# A nanobody against methylated-DNA--protein-cysteine methyltransferase

The target, methylated-DNA--protein-cysteine methyltransferase from Niabella (possibly a single domain): MTQYVYKEITSPTGPLRLITDGKHLIGVLWKPFDDAEGLIQDAAHPVLVRTEEQLAAYFAGKRQQFELPLKFIGTDFQKRVWELLLDIPFGQTISYGEMAKRVGDIKTVRAVGGALNKNPIPIIVPCHRVVGSDGKMVGFGGGVANKIYLLDLENPKQQLALW

The starting nanobody, numbered sequentially rather than by an antibody scheme: QLQLVESGGGLVQAGGSMRLSCAASRNIGGDLMGWHRQAPGKQRELVAKIMREWAIYADSVKGRFTISRDNTKNTVYLQMNSLKVEDTAVYYCAALDLERVEYYWGQGTQVTVSS

This is the structural model for those sequences.
Amino acid sequence: MTQYVYKEITSPTGPLRLITDGKHLIGVLWKPFDDAEGLIQDAAHPVLVRTEEQLAAYFAGKRQQFELPLKFIGTDFQKRVWELLLDIPFGQTISYGEMAKRVGDIKTVRAVGGALNKNPIPIIVPCHRVVGSDGKMVGFGGGVANKIYLLDLENPKQQLALW
Amino acid sequence: QLQLVESGGGLVQAGGSMRLSCAASRNIGGDLMGWHRQAPGKQRELVAKIMREWAIYADSVKGRFTISRDNTKNTVYLQMNSLKVEDTAVYYCAALDLERVEYYWGQGTQVTVSS
Repeated sequence: MTQYVYKEITSPTGPLRLITDGKHLIGVLWKPFDDAEGLIQDAAHPVLVRTEEQLAAYFAGKRQQFELPLKFIGTDFQKRVWELLLDIPFGQTISYGEMAKRVGDIKTVRAVGGALNKNPIPIIVPCHRVVGSDGKMVGFGGGVANKIYLLDLENPKQQLALW
Repeated sequence: QLQLVESGGGLVQAGGSMRLSCAASRNIGGDLMGWHRQAPGKQRELVAKIMREWAIYADSVKGRFTISRDNTKNTVYLQMNSLKVEDTAVYYCAALDLERVEYYWGQGTQVTVSS
């Protein structure tokens, strides 16, 4: 039986719930979602403390890459998409079409959008780095505002041209 | 629509302190708020920005300036300490409405630091 442990932290993107299965980070969630039924709160859990520390450094502009034990729970297609996200460098973006090409089939662009929307570990697994037109930003579970914030954090010179 | 009105600028001696205020016409708790400045003959540059309680500063002001907000007063502040002559500029309050992707600017307030 897998016992899930969590802690909640504040962030520039709003409150986050960090979830571990004891050995791996398995979730980073924005509220609101289902209650904490079946989860045990442990603010001192080593995986969650390490995650919190790395996120704090990332938000402060002092960390560009995460070094955390990750585990994906999902379909094989979803896991493939989420694993490919890890290859997109900090401060860079690719299109939904380019992501579909990396998956191996440009015709999967709609399914890629669905998998991106279901990313269980956003921010750390950087689905915000997959972009389209402003009307096509719906593939981000944290909302458009948080996506824009993360992109600004990662590439402020490009955002200065927008201000 | 969002209107931003700066106040608190003026003349100050080097080494002194000054606090700028930016009054917003609506609740700004969901916006990315910031201060920018433009010195004569230079491009406008970011000084500080704040989202919720998280702030980021330009290297040139880090440790000397503090951005803060009071959402009950719809106001953003820039506390400027240890001022230098090179801090002389027009300071602009700015907001990015992250949901609409719309930018708003105040009229600017002059800060002049004399040696």

All structures and effects described here came from computation, and none was measured in the laboratory.

## Step 1: L98W

The starting design, the first template, had no reliable modelled pose, so its CDR3 residue L98 had no assignable partners. With tryptophan there, the nanobody was predicted to bind worse. Its placement remained uncertain, leaving no contacts to explain the result, and the edit was dropped.

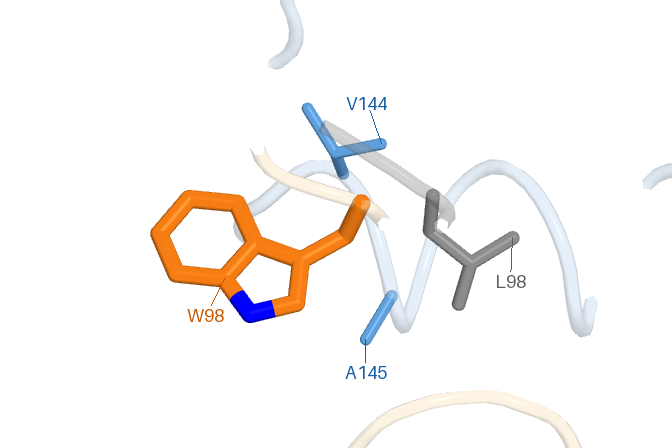
L98W near target V144 and A145 in superimposed designs, with the old side chain gray, the new one orange and target residues blue. Here and below, any dashes link polar atoms that lie close in one sampled model; the text goes by what most predictions agree on, which may be fewer bonds.

## Step 2: Y103S

Binder Y103, also in CDR3, likewise had no defined contacts. When it became serine, the modelled interface improved greatly, and this variant became the template. The nanobody now took up a definite position, with S103 lying against target L162 and hydrogen bonding to its backbone. The bulky ring had probably obstructed the target's C-terminal end, whereas a small hydroxyl side chain could approach the main chain closely.

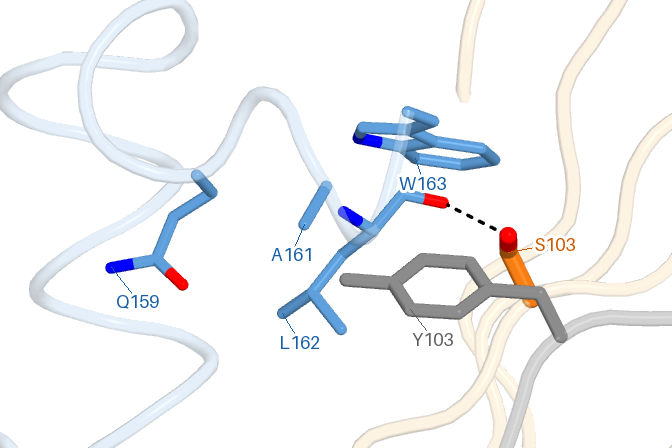
Y103S beside target Q159, A161, L162 and W163.

## Step 3: V101I

In CDR3, V101 rested against target I148 and L162. Lengthening it to isoleucine left predicted binding essentially unchanged, and the template kept valine. Isoleucine met the same partners, which suggested that this hydrophobic patch had room for an extra carbon but gained nothing from it.

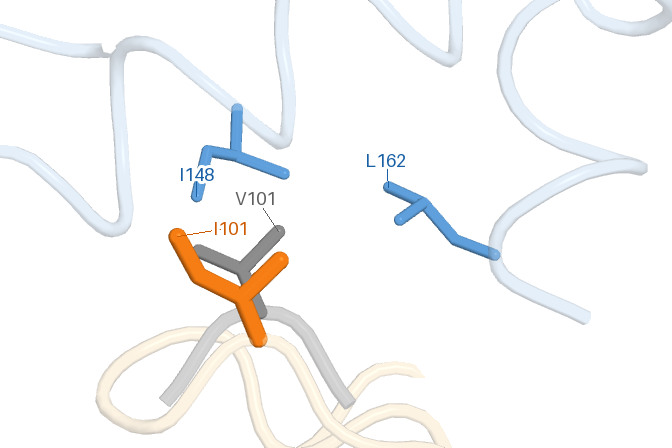
V101I with target I148 and L162.

## Step 4: S103R

Arginine replaced the CDR3 serine that bonded to the backbone of target L162. The edit was computed to be highly unfavorable, and serine stayed. The nanobody could no longer be placed reliably. Since tyrosine and arginine differ in chemistry but are both large, a lack of space at this position was the likeliest explanation.

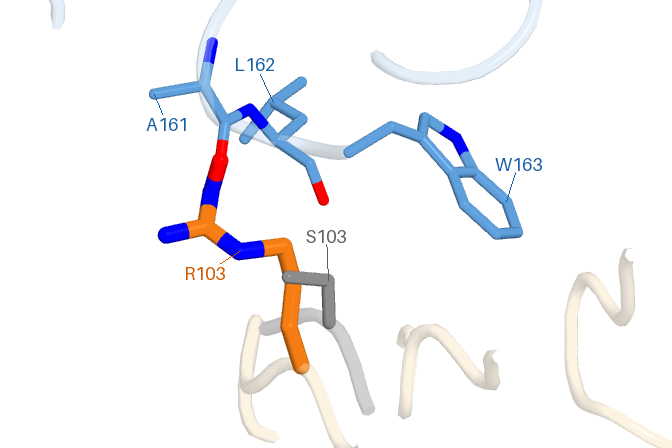
S103R beside target A161, L162 and W163.

## Step 5: L98W

Tryptophan was tried again at CDR3 position 98, where leucine now contacted target A145 and I148. The modelled interface deteriorated sharply, and the edit was discarded. No dependable pose remained. The indole was probably too large for a spot where leucine fitted against the side of a target helix.

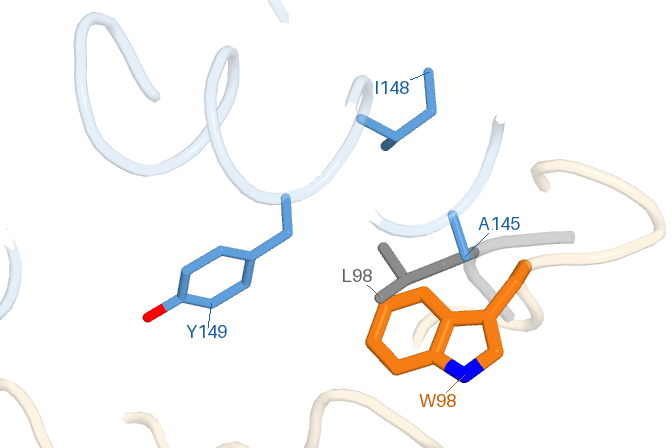
L98W in superimposed designs, with target A145, I148 and Y149.

## Step 6: A94M

At the base of CDR3, A94 lay against target W163. The methionine variant was predicted to bind worse and was not kept. M94 found no stable partner, and binder L96 lost target L162, although binder W54 gained target T10. A methyl group apparently left room for the target's terminal tryptophan, while the longer chain disturbed the packing around it.

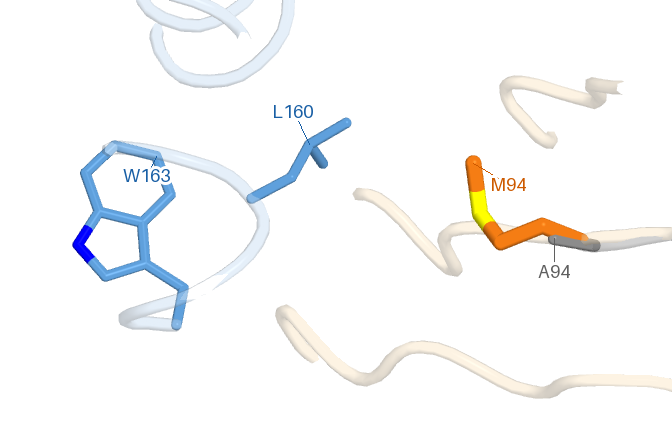
A94M near target L160 and W163.

## Step 7: L96F

Binder L96, in CDR3, touched both L162 and W163 of the target. Phenylalanine was computed to be unfavorable here, so leucine remained. The ring kept W163 but lost L162, and binder V101 parted from target I148. New contacts from binder W54 to target T10 and binder L98 to target Y149 did not compensate. A flat ring may have followed the target's tail less closely than a branched aliphatic chain.

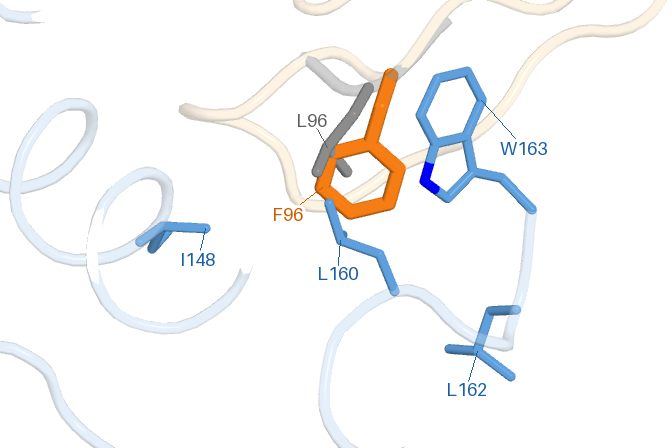
L96F among target I148, L160, L162 and W163.

## Step 8: W54L

The CDR2 tryptophan W54 covered target S11, P12 and F59. On its replacement by leucine the modelled interface deteriorated, and the template stood. The nanobody shifted, bringing L54 to target Y149, D152 and L153 and letting binder R52 hydrogen bond to target N146. Meanwhile, binder L32, M51 and L98 lost target Y149, P12 and I148, respectively. The broad indole had probably helped hold CDR2 beside the target's P12 loop.

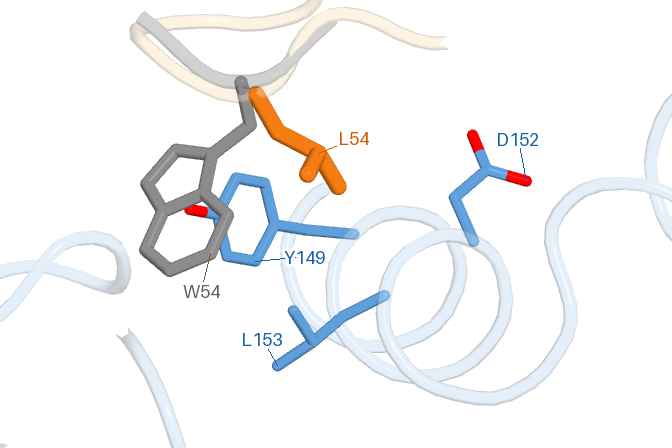
W54L in superimposed designs, with target Y149, D152 and L153.

## Step 9: E99M

E99 of CDR3 leaned on target A145. Methionine made no appreciable difference to predicted binding and was not carried forward. It only grazed A145, while binder I56 picked up target A60. The glutamate's charge therefore seemed to contribute little.

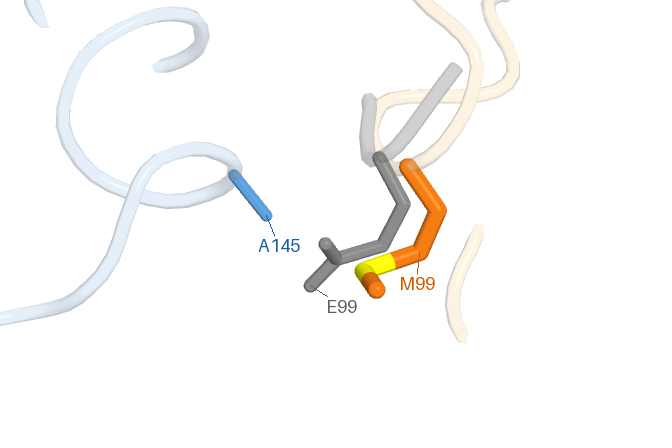
E99M next to target A145.

## Step 10: L96K

This step put lysine in place of the CDR3 leucine that contacted target L162 and W163. The variant was predicted to bind worse and was set aside. K96 retained W163 and hydrogen bonded to the backbone of target L160, and binder L98 gained target Y149. However, neither K96 nor binder V101 reached L162. As with phenylalanine, the lost nonpolar packing probably outweighed the gains.

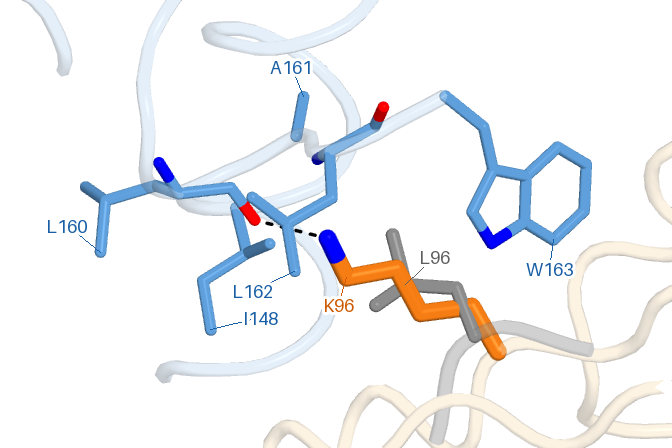
L96K with target I148, L160, A161, L162 and W163.

## Step 11: I56E

In CDR2, I56 made only glancing contact with target F59 and L153. Glutamate there was computed to be strongly unfavorable, and isoleucine was retained. The model gave no trustworthy arrangement of the complex. A plausible cause was the cost of stripping water from a carboxylate beside nonpolar side chains that could offer it no hydrogen bonds.

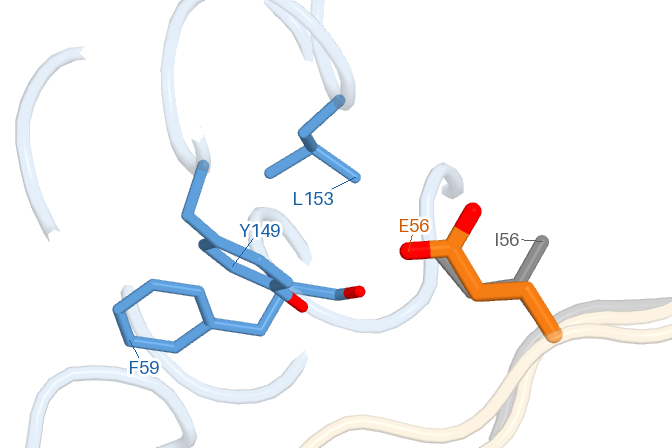
I56E near target F59, Y149 and L153.

## Step 12: M33I

M33 of CDR1 just brushed target W163. With isoleucine, the modelled interface deteriorated severely, and the edit was rejected. The nanobody lost its defined pose, an effect that so light a contact did not explain. Branching near the backbone may have disturbed the nanobody's own packing.

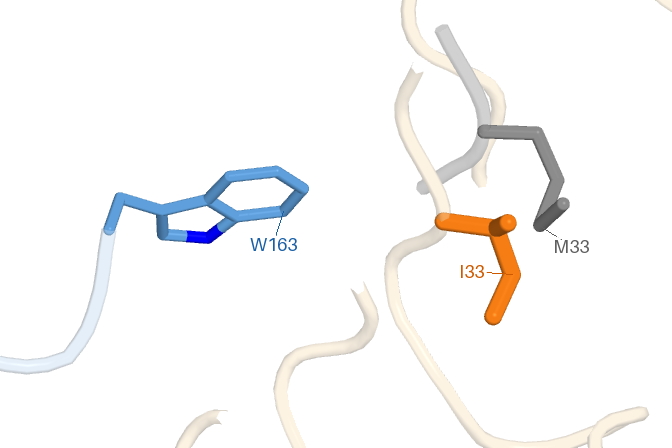
M33I beside target W163.

## Step 13: V101M

Methionine was substituted for the CDR3 valine that met target I148 and L162. The nanobody was predicted to bind worse, so valine stayed. In a shifted pose, M101 touched target V144 instead. Binder L46 gained target W163, and binder M51 moved from target P12 to A145 and I148. Binder R52 lost its hydrogen bond to P12, and binder L32 left target Y149. Given that isoleucine had been tolerated, the site appeared to prefer compact, branched side chains.

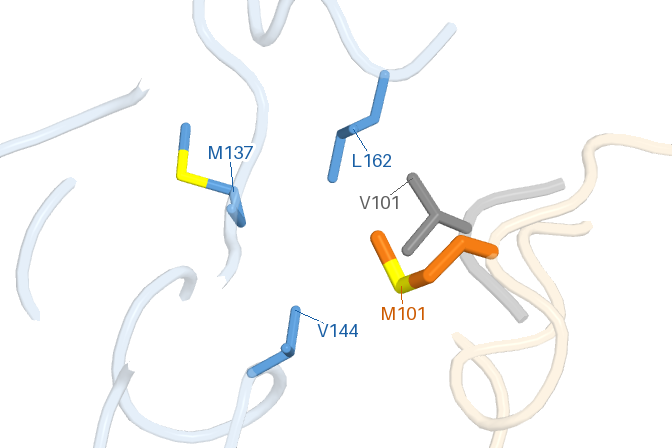
V101M in superimposed designs, with target M137, V144 and L162.

## Step 14: R52Y

R52 in CDR2 lay along target P12 and hydrogen bonded to its backbone. Exchanging it for tyrosine was computed to be very unfavorable, and the template was unchanged. No credible pose emerged. The rigid phenol presumably could not reproduce the way a flexible arginine reached the loop's main chain.

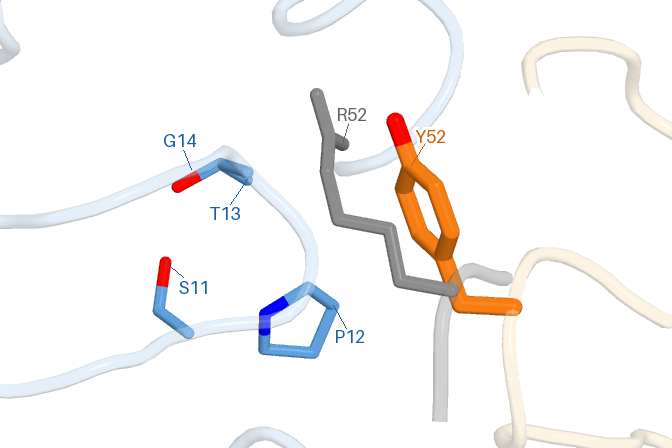
R52Y beside target S11, P12, T13 and G14.

## Step 15: M33V

Valine was tried in place of CDR1 M33, with its faint contact to target W163. This variant was predicted to bind far worse and was abandoned. Like the isoleucine variant, it had no settled placement. Both residues are β-branched and shorter than methionine, so either branching or lost reach could have been responsible.

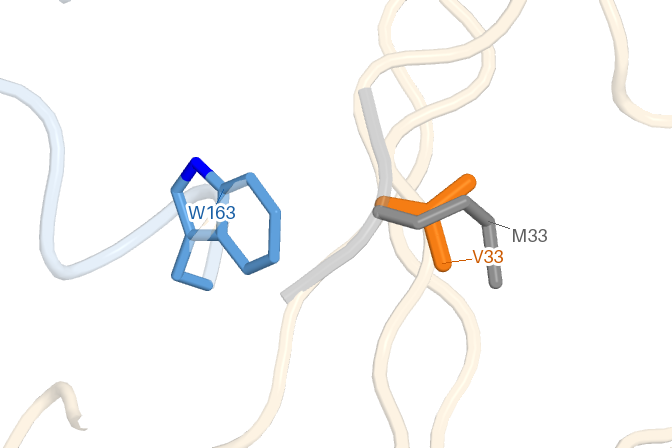
M33V beside target W163.

## Step 16: L32F

The neighboring CDR1 residue, L32, contacted target Y149 and W163. The modelled interface deteriorated greatly with phenylalanine, and leucine was kept. The position of the nanobody became uncertain. The space beside these target aromatics probably suited leucine but could not admit another rigid ring.

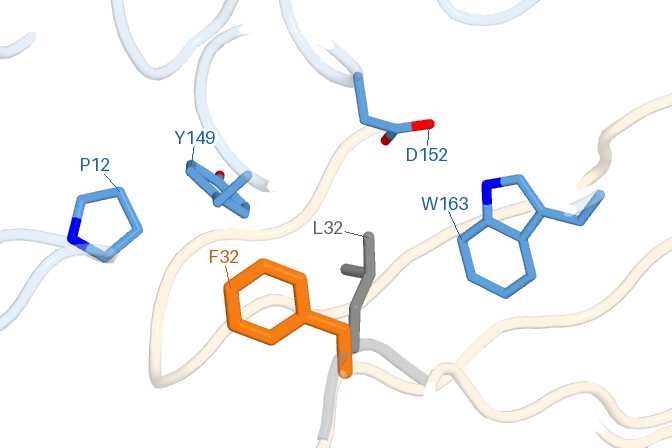
L32F in superimposed designs, with target P12, Y149, D152 and W163.

## Step 17: M51R

M51 of CDR2 sat against target P12 and Y149. With arginine, the nanobody was predicted to bind far better, and the variant became the template. R51 preserved that packing and added hydrogen bonds to target N146 and the backbone of P12, while binder W54 gained target T10. Its aliphatic stem apparently did the work of methionine, leaving the guanidinium group to link the target's loop and helix.

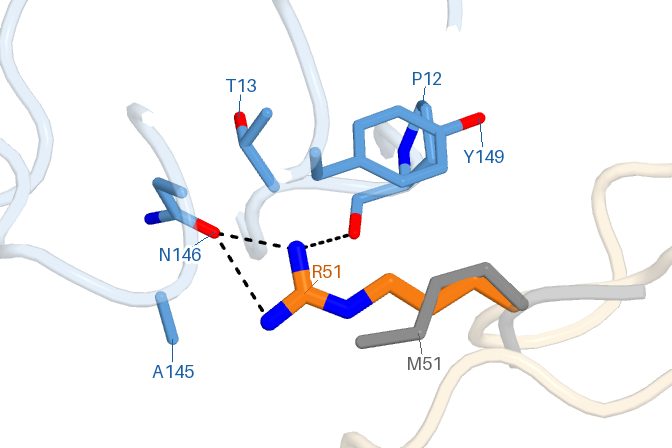
M51R among target P12, T13, A145, N146 and Y149.

## Step 18: I56V

In the new template, CDR2 residue I56 touched target L153. Shortening it to valine was computed to be roughly neutral, and isoleucine remained. V56 contacted target A60 instead. Together with the glutamate result, this suggested that nonpolar character mattered more here than exact size.

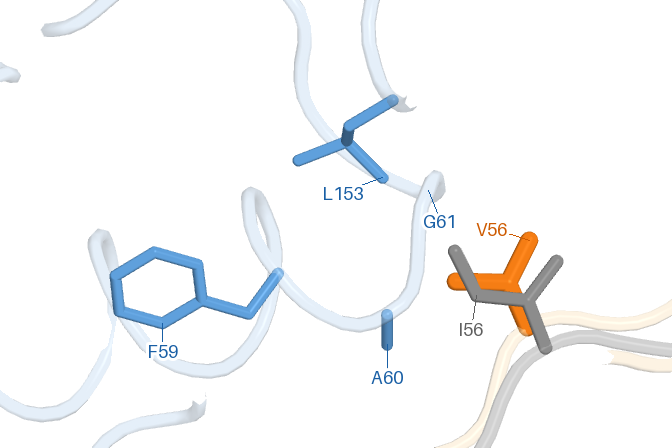
I56V near target F59, A60, G61 and L153.

## What the target wanted from a binder

The best design carried M51R + Y103S: QLQLVESGGGLVQAGGSMRLSCAASRNIGGDLMGWHRQAPGKQRELVAKIRREWAIYADSVKGRFTISRDNTKNTVYLQMNSLKVEDTAVYYCAALDLERVESYWGQGTQVTVSS

It was predicted to bind far better than the starting nanobody, although confidence in its modelled interface was only moderate.

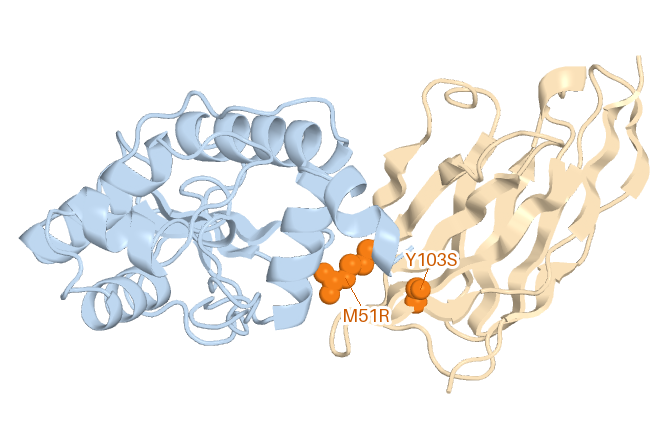
The final complex, with the target pale blue, the binder pale orange and the side chains of M51R + Y103S as orange spheres.

Around the target's P12 loop, the predictions favored long hydrogen bond donors and a broad aromatic in CDR2. Binder R51 and R52 bonded to the P12 backbone, with R51 also reaching target N146, while binder W54 spread over target T10, S11, P12, A56 and F59. Isoleucine or valine suited binder position 56. Binder K49 formed a salt bridge with target D152, but was never varied.

At the target's terminal L162 and W163, the predictions favored small or aliphatic partners: serine at binder position 103, alanine at 94, leucine at 32 and 96, and valine or isoleucine at 101. The nanobody's framework residue W105, also untested, added packing against W163. Leucine at binder position 98 suited the target helix at A145 and I148, and methionine was preferred at binder position 33, whereas 99 accepted either glutamate or methionine.

The predictions argued against extra bulk at binder positions 32, 94, 98 and 103, phenylalanine or lysine at 96, and methionine at 101. They also disfavored β-branched residues at 33, a negative charge at 56, tyrosine at 52 and leucine at 54. New hydrogen bonds were favored where they came without sacrificing close nonpolar packing.